Scientist: The target's N-terminal methionine sits between the heavy and light chains of our antibody Fv. The target is a bacterial CBS domain-containing protein, and numbering runs sequentially along each chain.

Target: MSLLAIMTPRTRLVTTTGEANLASLRAVFSQARFQHVPVVDSMDRVVGIVSVKDYFKELSPMMEAASEQAIGLMMRSRKVSQVMSAPVFTVAPETSIRQAASTLVERNISCLLVTDAQQRLLGLVSWKDLMKAALLAKPKPAQPPA

Starting antibody: VH: QVQLQESGPGLVKPSETLSLTCTVSGFSLSSYDAHWVRQAPGKGLEWLGVIDEGGFTFYNTPFTSRLTISVDTSKNQFSLKLSSVTAADTAVYYCARGQGVALDHWGQGTLVTVSS VL: EIVLTQSPDFQSVTPKEKVTITCRASQSISYLLHWYQQKPDQSPKLLIKHATTLQSGIPSRFSGSGSGTDFTLTINSLEAEDAATYYCQQFSNLQMTFGQGTKLEIK

The predicted pose of the binder on its target:
């Protein structure tokens, strides 16, 4: 089964750039449904990823140690490229659900970016997507009793 | 040369099980997804389900309770069983090879009529 | 469920004319839309994969465009052999759906 059948496609993803400041992600992550934000270049090629967890790990120490004004300046001065995970694990659209799940386990990561041969972003597959597919898969029919 | 061919009974009685086999050649079912699609006379195409290269099945939602797709990769065959059929299940049944999310090769189709 | 709505349902066309067929998805499917041709009493044949990629053996007069929700199949100079029913198709969220079909006939 191709990941193209289960992924969140590129047109439904929110993305950012490495040059964007961290403050620009506030609105994106305040919406509960966005857990990961791919980081792309001007040719829509994947250069990194920022998780909601990584975003709040950067924010949490700032909120404890600094005034609101100082937090705002620090968030505007910090670039996405300084906090993103890179290199990012990407997979081809032909990658099977099993191979994708194995990669998530082996690399201890929560999602994969699906890319073409030029590293352009096609979509995102999360643990939720993979588990949903696995749970919706029907087992082979049981043999009837003799 | 990639080929798919449907086989099975052309007539099935209401309430019984429709059973079809697709025999493939020129590719391995361990490397491609295998789909069933049907077309009622004069109507459009309706996807039934898929069995992937790893043996997992996914069905069109309305068919989940009646449909079973299975594969025997050693025989280059996959099958369709649709239980509790009615006249609404009268259709041409196609098997097709999945490449990614498209169906790049199709069988010739076999008409199955549900009638007493 | 992602519904694909084709337009028109039927079109009578003159050879050598340009023909356009549209497919609208109820949700964004990126570029993941595919086009099929089905001639009378034949199996469907894949024409275009991923909105724009013409399949091997398909005449260059066929082309596809679009992304997101709105897609177009174009036949730039209709031939008599192009009289057929055309379907769009998508496969996302583990559910495959087809448009209702567009029948082309020759005047």
């Amino acid at each position: 089964m191709s990941l193209l059948a289960i992924m969140t496609p590129r047109t439904r993803l929110v993305t950012t750039t490495g040059e964007a400041n961290l403050a620009s992600l506030r609105a994106v992550f305040s919406q509960a449904r966005f857990q990961h934000v791919p980081v792309v270049d001007s040719m829509d090629r994947v250069v990194g990823i920022v998780s909601v967890k990584d975003y709040f790990k950067e924010l949490s120490p700032m909120m404890e140690a600094a005034s609101e004004q100082a937090i705002g300046l620090m968030m505007r001065s910090r670039k996405v490229s300084q906090v993103m995970s890179a290199p990012v694990f990407t997979v081809a659209p032909e990658t099977s659900i099993r191979q994708a799940a194995s990669t998530l386990v082996e690399r201890n990561i929560s999602c994969l970016l699906v890319t073409d041969a030029q590293q352009r972003l096609l979509g995102l597959v999360s643990w939720k997507d993979l588990m949903k597919a696995a749970l919706l898969a029907k087992p082979k029919p049981a043999q009837p009793p003799a | 040369q990639v080929q798919l061919q449907e086989s099975g009974p052309g007539l099935v009685k209401p309430s019984e099980t429709l059973s079809l086999t697709c025999t493939v050649s020129g590719f391995s079912l361990s490397s491609y997804d295998a789909h069933w699609v049907r077309q009622a006379p004069g109507k459009g195409l309706e996807w039934l389900g898929v069995i992937d290269e790893g043996g997992f099945t996914f069905y069109n939602t309305p068919f989940t309770s009646r449909l079973t797709i299975s594969v025997d990769t050693s025989k280059n065959q996959f099958s369709l069983k649709l239980s509790s059929v009615t006249a609404a299940d009268t259709a041409v049944y196609y098997c097709a090879r999945g490449q990614g999310v498209a169906l790049d090769h199709w069988g010739q189709g076999t008409l199955v009529t549900v009638s007493s | 469920e992602i519904v694909l709505t084709q337009s028109p349902d039927f079109q009578s066309v003159t050879p050598k004319e340009k023909v356009t067929i549209t497919c609208r998805a109820s949700q964004s499917i990126s570029y993941l839309l595919h086009w099929y041709q089905q001639k009378p009493d034949q199996s469907p044949k894949l024409l275009i994969k991923h909105a724009t990629t013409l399949q091997s053996g398909i005449p260059s007069r066929f082309s596809g465009s679009g992304s997101g929700t709105d897609f177009t199949l174009t036949i730039n100079s209709l031939e008599a052999e192009d009289a057929a029913t055309y379907y769009c198709q998508q496969f996302s969220n583990l559910q495959m759906t087809f448009g209702q079909g567009t029948k082309l006939e020759i005047k």

Colleague: All structures and outcomes here are computed predictions, plausible but not verified by measurement. Each variant is compared with the incumbent, the best design so far.

Scientist: What does heavy-chain Y59Q, in CDR-H2, do?

Colleague: It is predicted to be neutral, so the start remains the incumbent. Like tyrosine, glutamine lies against target Lys138, and it adds a hydrogen bond there. However, heavy-chain Thr57 loses a hydrogen bond to that lysine's backbone, which may cancel the gain.

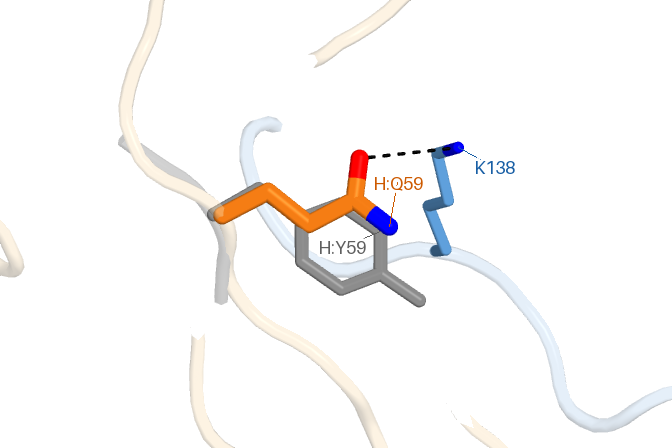
Heavy-chain Y59Q beside target Lys138, with the old side chain gray, the new one orange and target residues blue. Here and below, any dashes link polar atoms that lie close in one sampled model; the text follows the consensus of the predictions, so the two can differ.

Scientist: And heavy-chain V101Y, in CDR-H3?

Colleague: That ranks far worse. Valine fits against target Leu4 and Ala5, while the tyrosine cannot be placed reliably. A large ring probably lacks room against this helix.

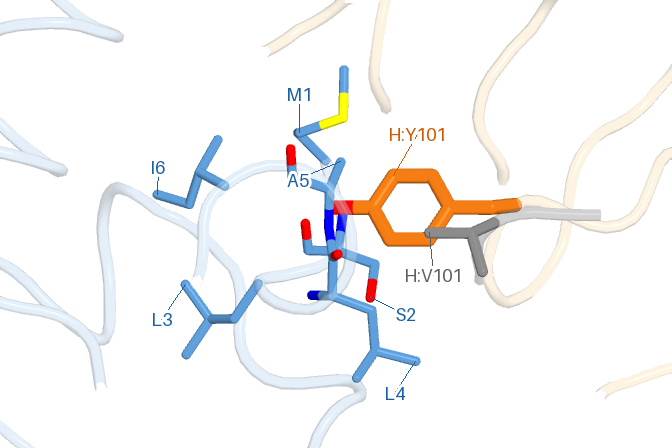
Heavy-chain V101Y, overlaid on the incumbent's pose, with target Met1 through Ile6.

Scientist: What about heavy-chain D52Y, in CDR-H2?

Colleague: It is predicted to be severely damaging. Aspartate sits against target Met1. Tyrosine's position is uncertain, so crowding around the methionine is only a plausible explanation.

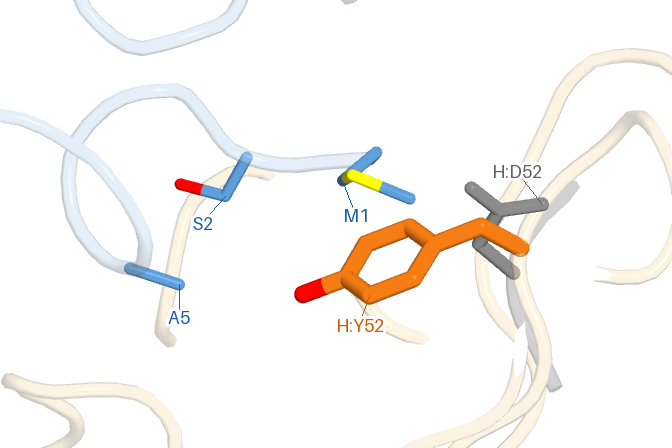
Heavy-chain D52Y with target Met1, Ser2 and Ala5.

Scientist: How does light-chain N93M, in CDR-L3, fare?

Colleague: It ranks worse. The asparagine's backbone hydrogen-bonds to the backbone of target Ala5, and the variant has no dependable pose. Methionine could in principle make the same bond, so asparagine may help by shaping the loop.

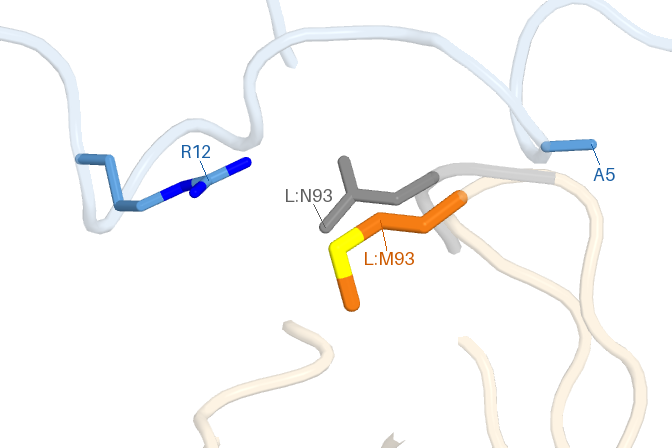
Light-chain N93M with target Ala5 and Arg12.

Scientist: What happens with heavy-chain F56L, in CDR-H2?

Colleague: The substitution is computed to be favorable, and this variant becomes the incumbent. Phenylalanine touches target Ala137, whereas leucine rests against target Arg98, perhaps suiting the hydrocarbon stretch of that side chain. Elsewhere, light-chain Ser28 gains contact with target Arg12.

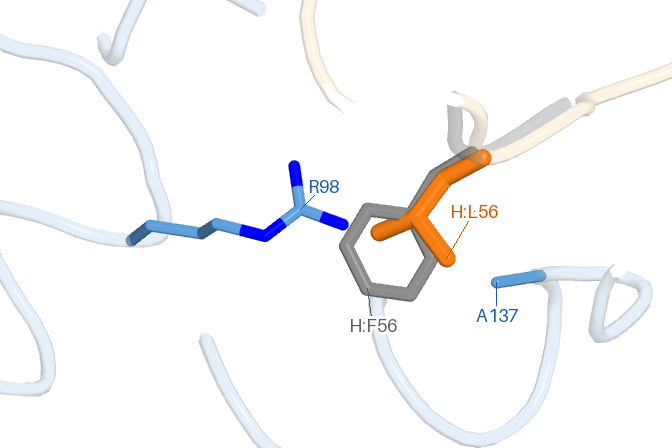
Heavy-chain F56L with target Arg98 and Ala137.

Scientist: And heavy-chain G54P, in the same loop?

Colleague: It is predicted to be strongly deleterious. Glycine's backbone hydrogen-bonds to target Arg98, and no trustworthy placement emerges for proline. Its ring restricts the backbone and may forbid the turn that glycine allows.

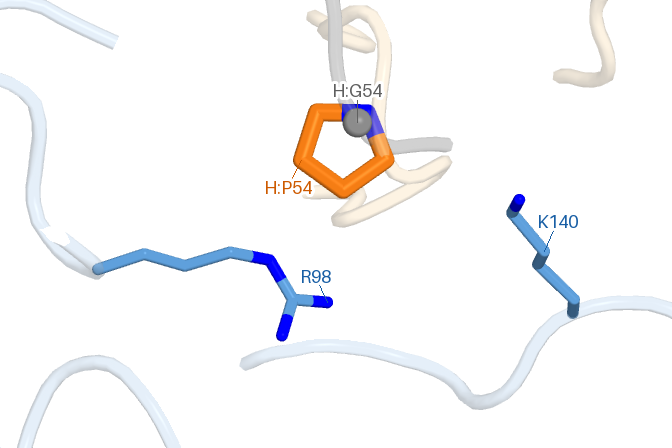
Heavy-chain G54P with target Arg98 and Lys140.

Scientist: What of heavy-chain G100L, in CDR-H3?

Colleague: This ranks better and is carried forward alongside F56L. Glycine only grazes target Ser2, but leucine reaches target Leu4, Pro93 and Glu94. It likely fills vacant space and buries nonpolar surface.

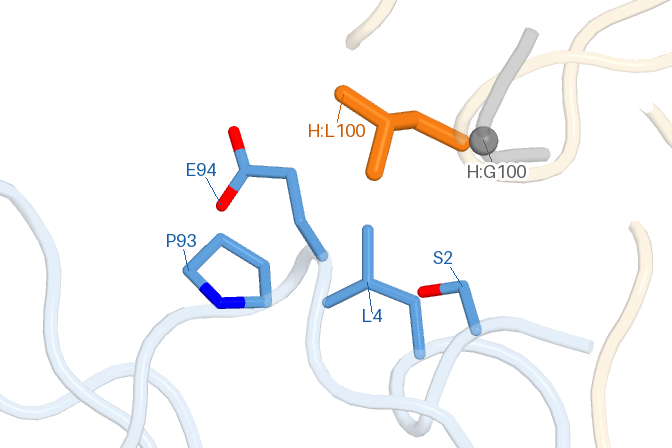
Heavy-chain G100L with target Ser2, Leu4, Pro93 and Glu94.

Scientist: How about light-chain L94H, in CDR-L3?

Colleague: It is computed to be highly unfavorable. Leucine nestles among target Met1, Ile6, Ala133 and Leu136. Histidine keeps most of this, and the backbone bond to target Ala5, but exchanges Met1 for target Lys132. Heavy-chain Val50 also loses Met1, and light-chain Ser28 loses its backbone bond to target Arg12. A polar ring seems ill suited to this hydrophobic patch.

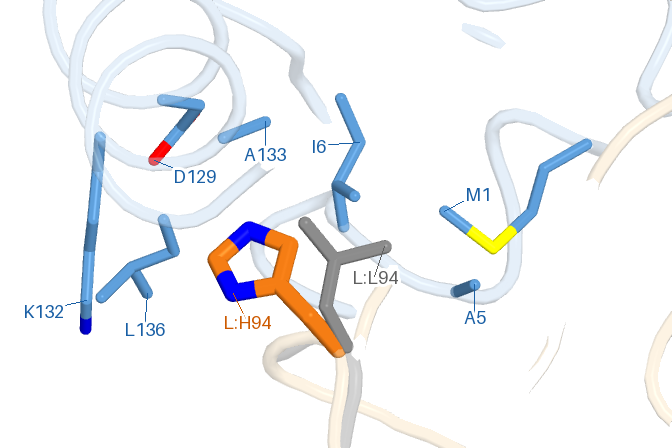
Light-chain L94H with target Met1, Ala5, Ile6, Lys132, Ala133 and Leu136.

Scientist: And light-chain S28L, in CDR-L1?

Colleague: It is predicted to be tolerated, without displacing the incumbent. Serine's hydrogen bond to target Thr11 gives way to leucine packing, while the contacts with target Arg12 persist. The trade appears roughly even.

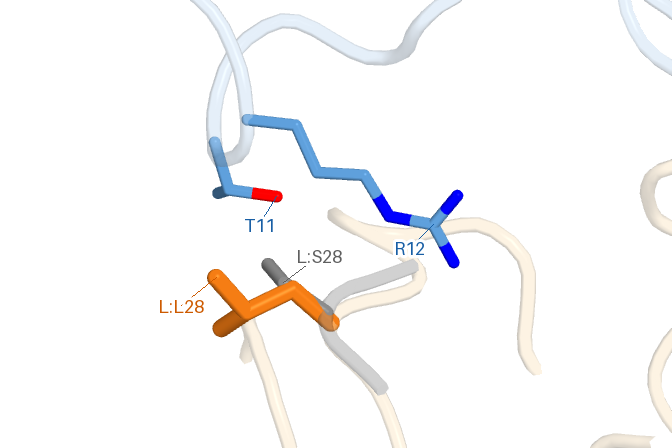
Light-chain S28L with target Thr11 and Arg12.

Scientist: What does heavy-chain F58T, in CDR-H2, do?

Colleague: The variant ranks far worse. Phenylalanine spans target Met1, Leu136 and Ala137, bridging opposite ends of the target's sequence. Threonine's placement is unresolved, but it is probably too short and polar for that role.

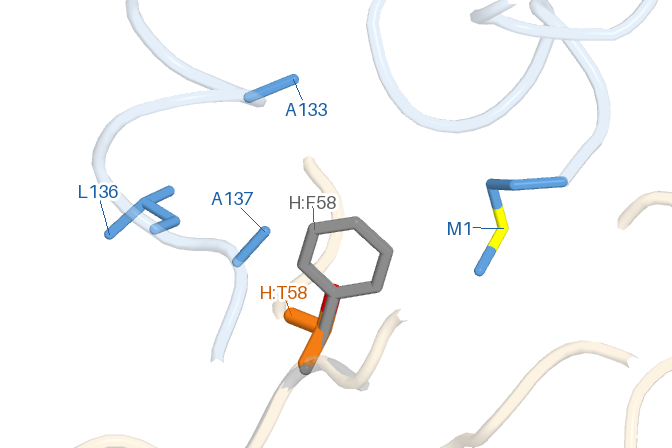
Heavy-chain F58T, overlaid on the incumbent's pose, with target Met1, Ala133, Leu136 and Ala137.

Scientist: How does light-chain S30Y, in CDR-L1, compare?

Colleague: It ranks about the same, so serine stays. Serine touches target Thr11 and bonds to it through its own backbone. Tyrosine spreads over target Pro9, Arg10, Thr11 and Leu122, but that hydrogen bond disappears, as does the one from light-chain Ser28 to target Arg12. These losses may offset the wider contact.

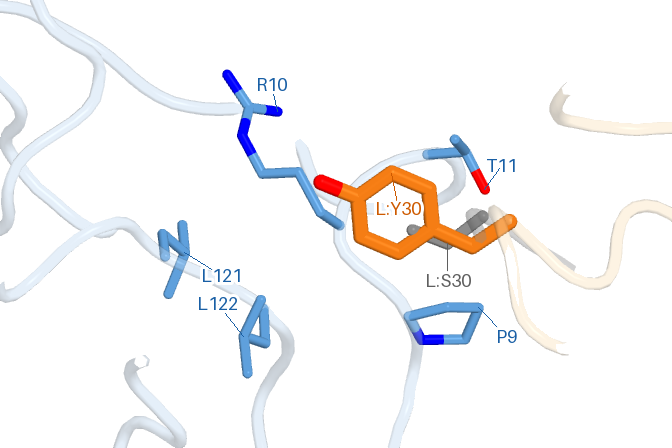
Light-chain S30Y with target Pro9, Arg10, Thr11, Leu121 and Leu122.

Scientist: And light-chain F91W, in CDR-L3?

Colleague: That is predicted to be very damaging. Either ring contacts target Met1 and Ala5, but with tryptophan, heavy-chain Val50 no longer touches Met1 and heavy-chain Asp52 loses a hydrogen bond to its backbone. The larger ring may disturb how the methionine sits between the chains.

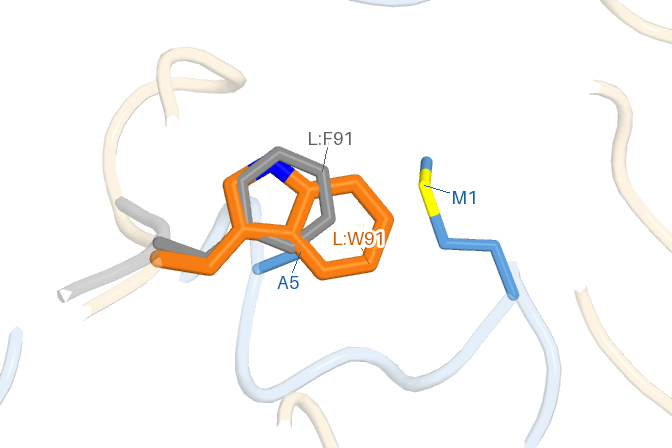
Light-chain F91W with target Met1 and Ala5.

Scientist: What about light-chain Q27W, in CDR-L1?

Colleague: It is predicted to be beneficial and joins the incumbent. Glutamine by now makes only marginal contact with target Arg12, whereas tryptophan lies against it. A broad aromatic face suits arginine's flat, charged group, which could explain the gain.

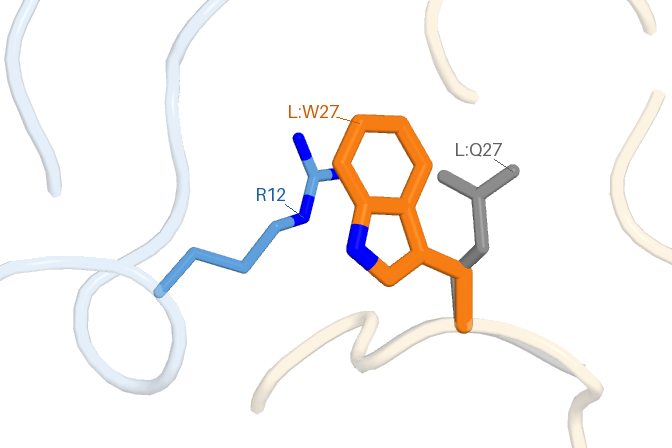
Light-chain Q27W with target Arg12.

Scientist: And heavy-chain Y59W, in CDR-H2?

Colleague: The prediction is neutral, so tyrosine stays. Both rings lean on target Lys138. Heavy-chain Thr57 gains a hydrogen bond to that lysine's backbone, while light-chain Leu94 loses contact with target Met1. Since glutamine is also tolerated, this position seems permissive.

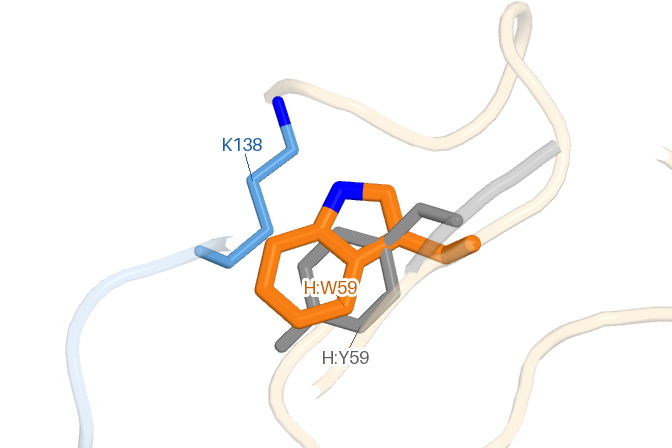
Heavy-chain Y59W with target Lys138.

Scientist: Which design ranks best overall?

Colleague: The one combining heavy-chain F56L and G100L with light-chain Q27W. It ranks far better than the start, and its interface is predicted with confidence.

Its sequence: VH: QVQLQESGPGLVKPSETLSLTCTVSGFSLSSYDAHWVRQAPGKGLEWLGVIDEGGLTFYNTPFTSRLTISVDTSKNQFSLKLSSVTAADTAVYYCARGQLVALDHWGQGTLVTVSS VL: EIVLTQSPDFQSVTPKEKVTITCRASWSISYLLHWYQQKPDQSPKLLIKHATTLQSGIPSRFSGSGSGTDFTLTINSLEAEDAATYYCQQFSNLQMTFGQGTKLEIK

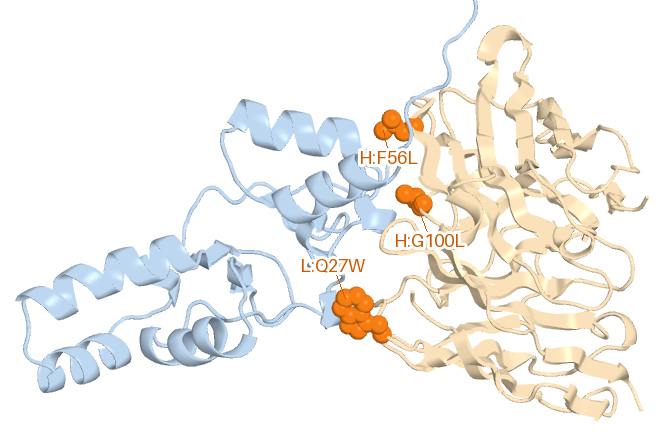
The final complex, with the target pale blue, the antibody pale orange and side chains that differ from the start as orange spheres.

Scientist: So what does this target want from a binder?

Colleague: The predictions favor a snug, largely hydrophobic fit around target Met1, Leu4, Ala5 and Leu136. Heavy-chain Phe58 and light-chain Phe91 supply aromatic rings, while heavy-chain Val101 and light-chain Leu94 supply aliphatic side chains. The backbones of light-chain Asn93 and Leu94 hold target Ala5, and heavy-chain Leu100 extends the packing to target Glu94.

The flanking arginines offer further grip. Target Arg12 favors tryptophan at light-chain position 27. Target Arg98 takes packing from heavy-chain Leu56, a salt bridge from heavy-chain Asp52 and a backbone bond from heavy-chain Gly54. Heavy-chain position 59 and light-chain positions 28 and 30 accept the alternatives tried.

The predictions disfavor larger rings at heavy-chain positions 52 and 101 or light-chain 91, polar replacements at heavy-chain 58 or light-chain 94, proline at heavy-chain 54 and, less severely, methionine at light-chain 93.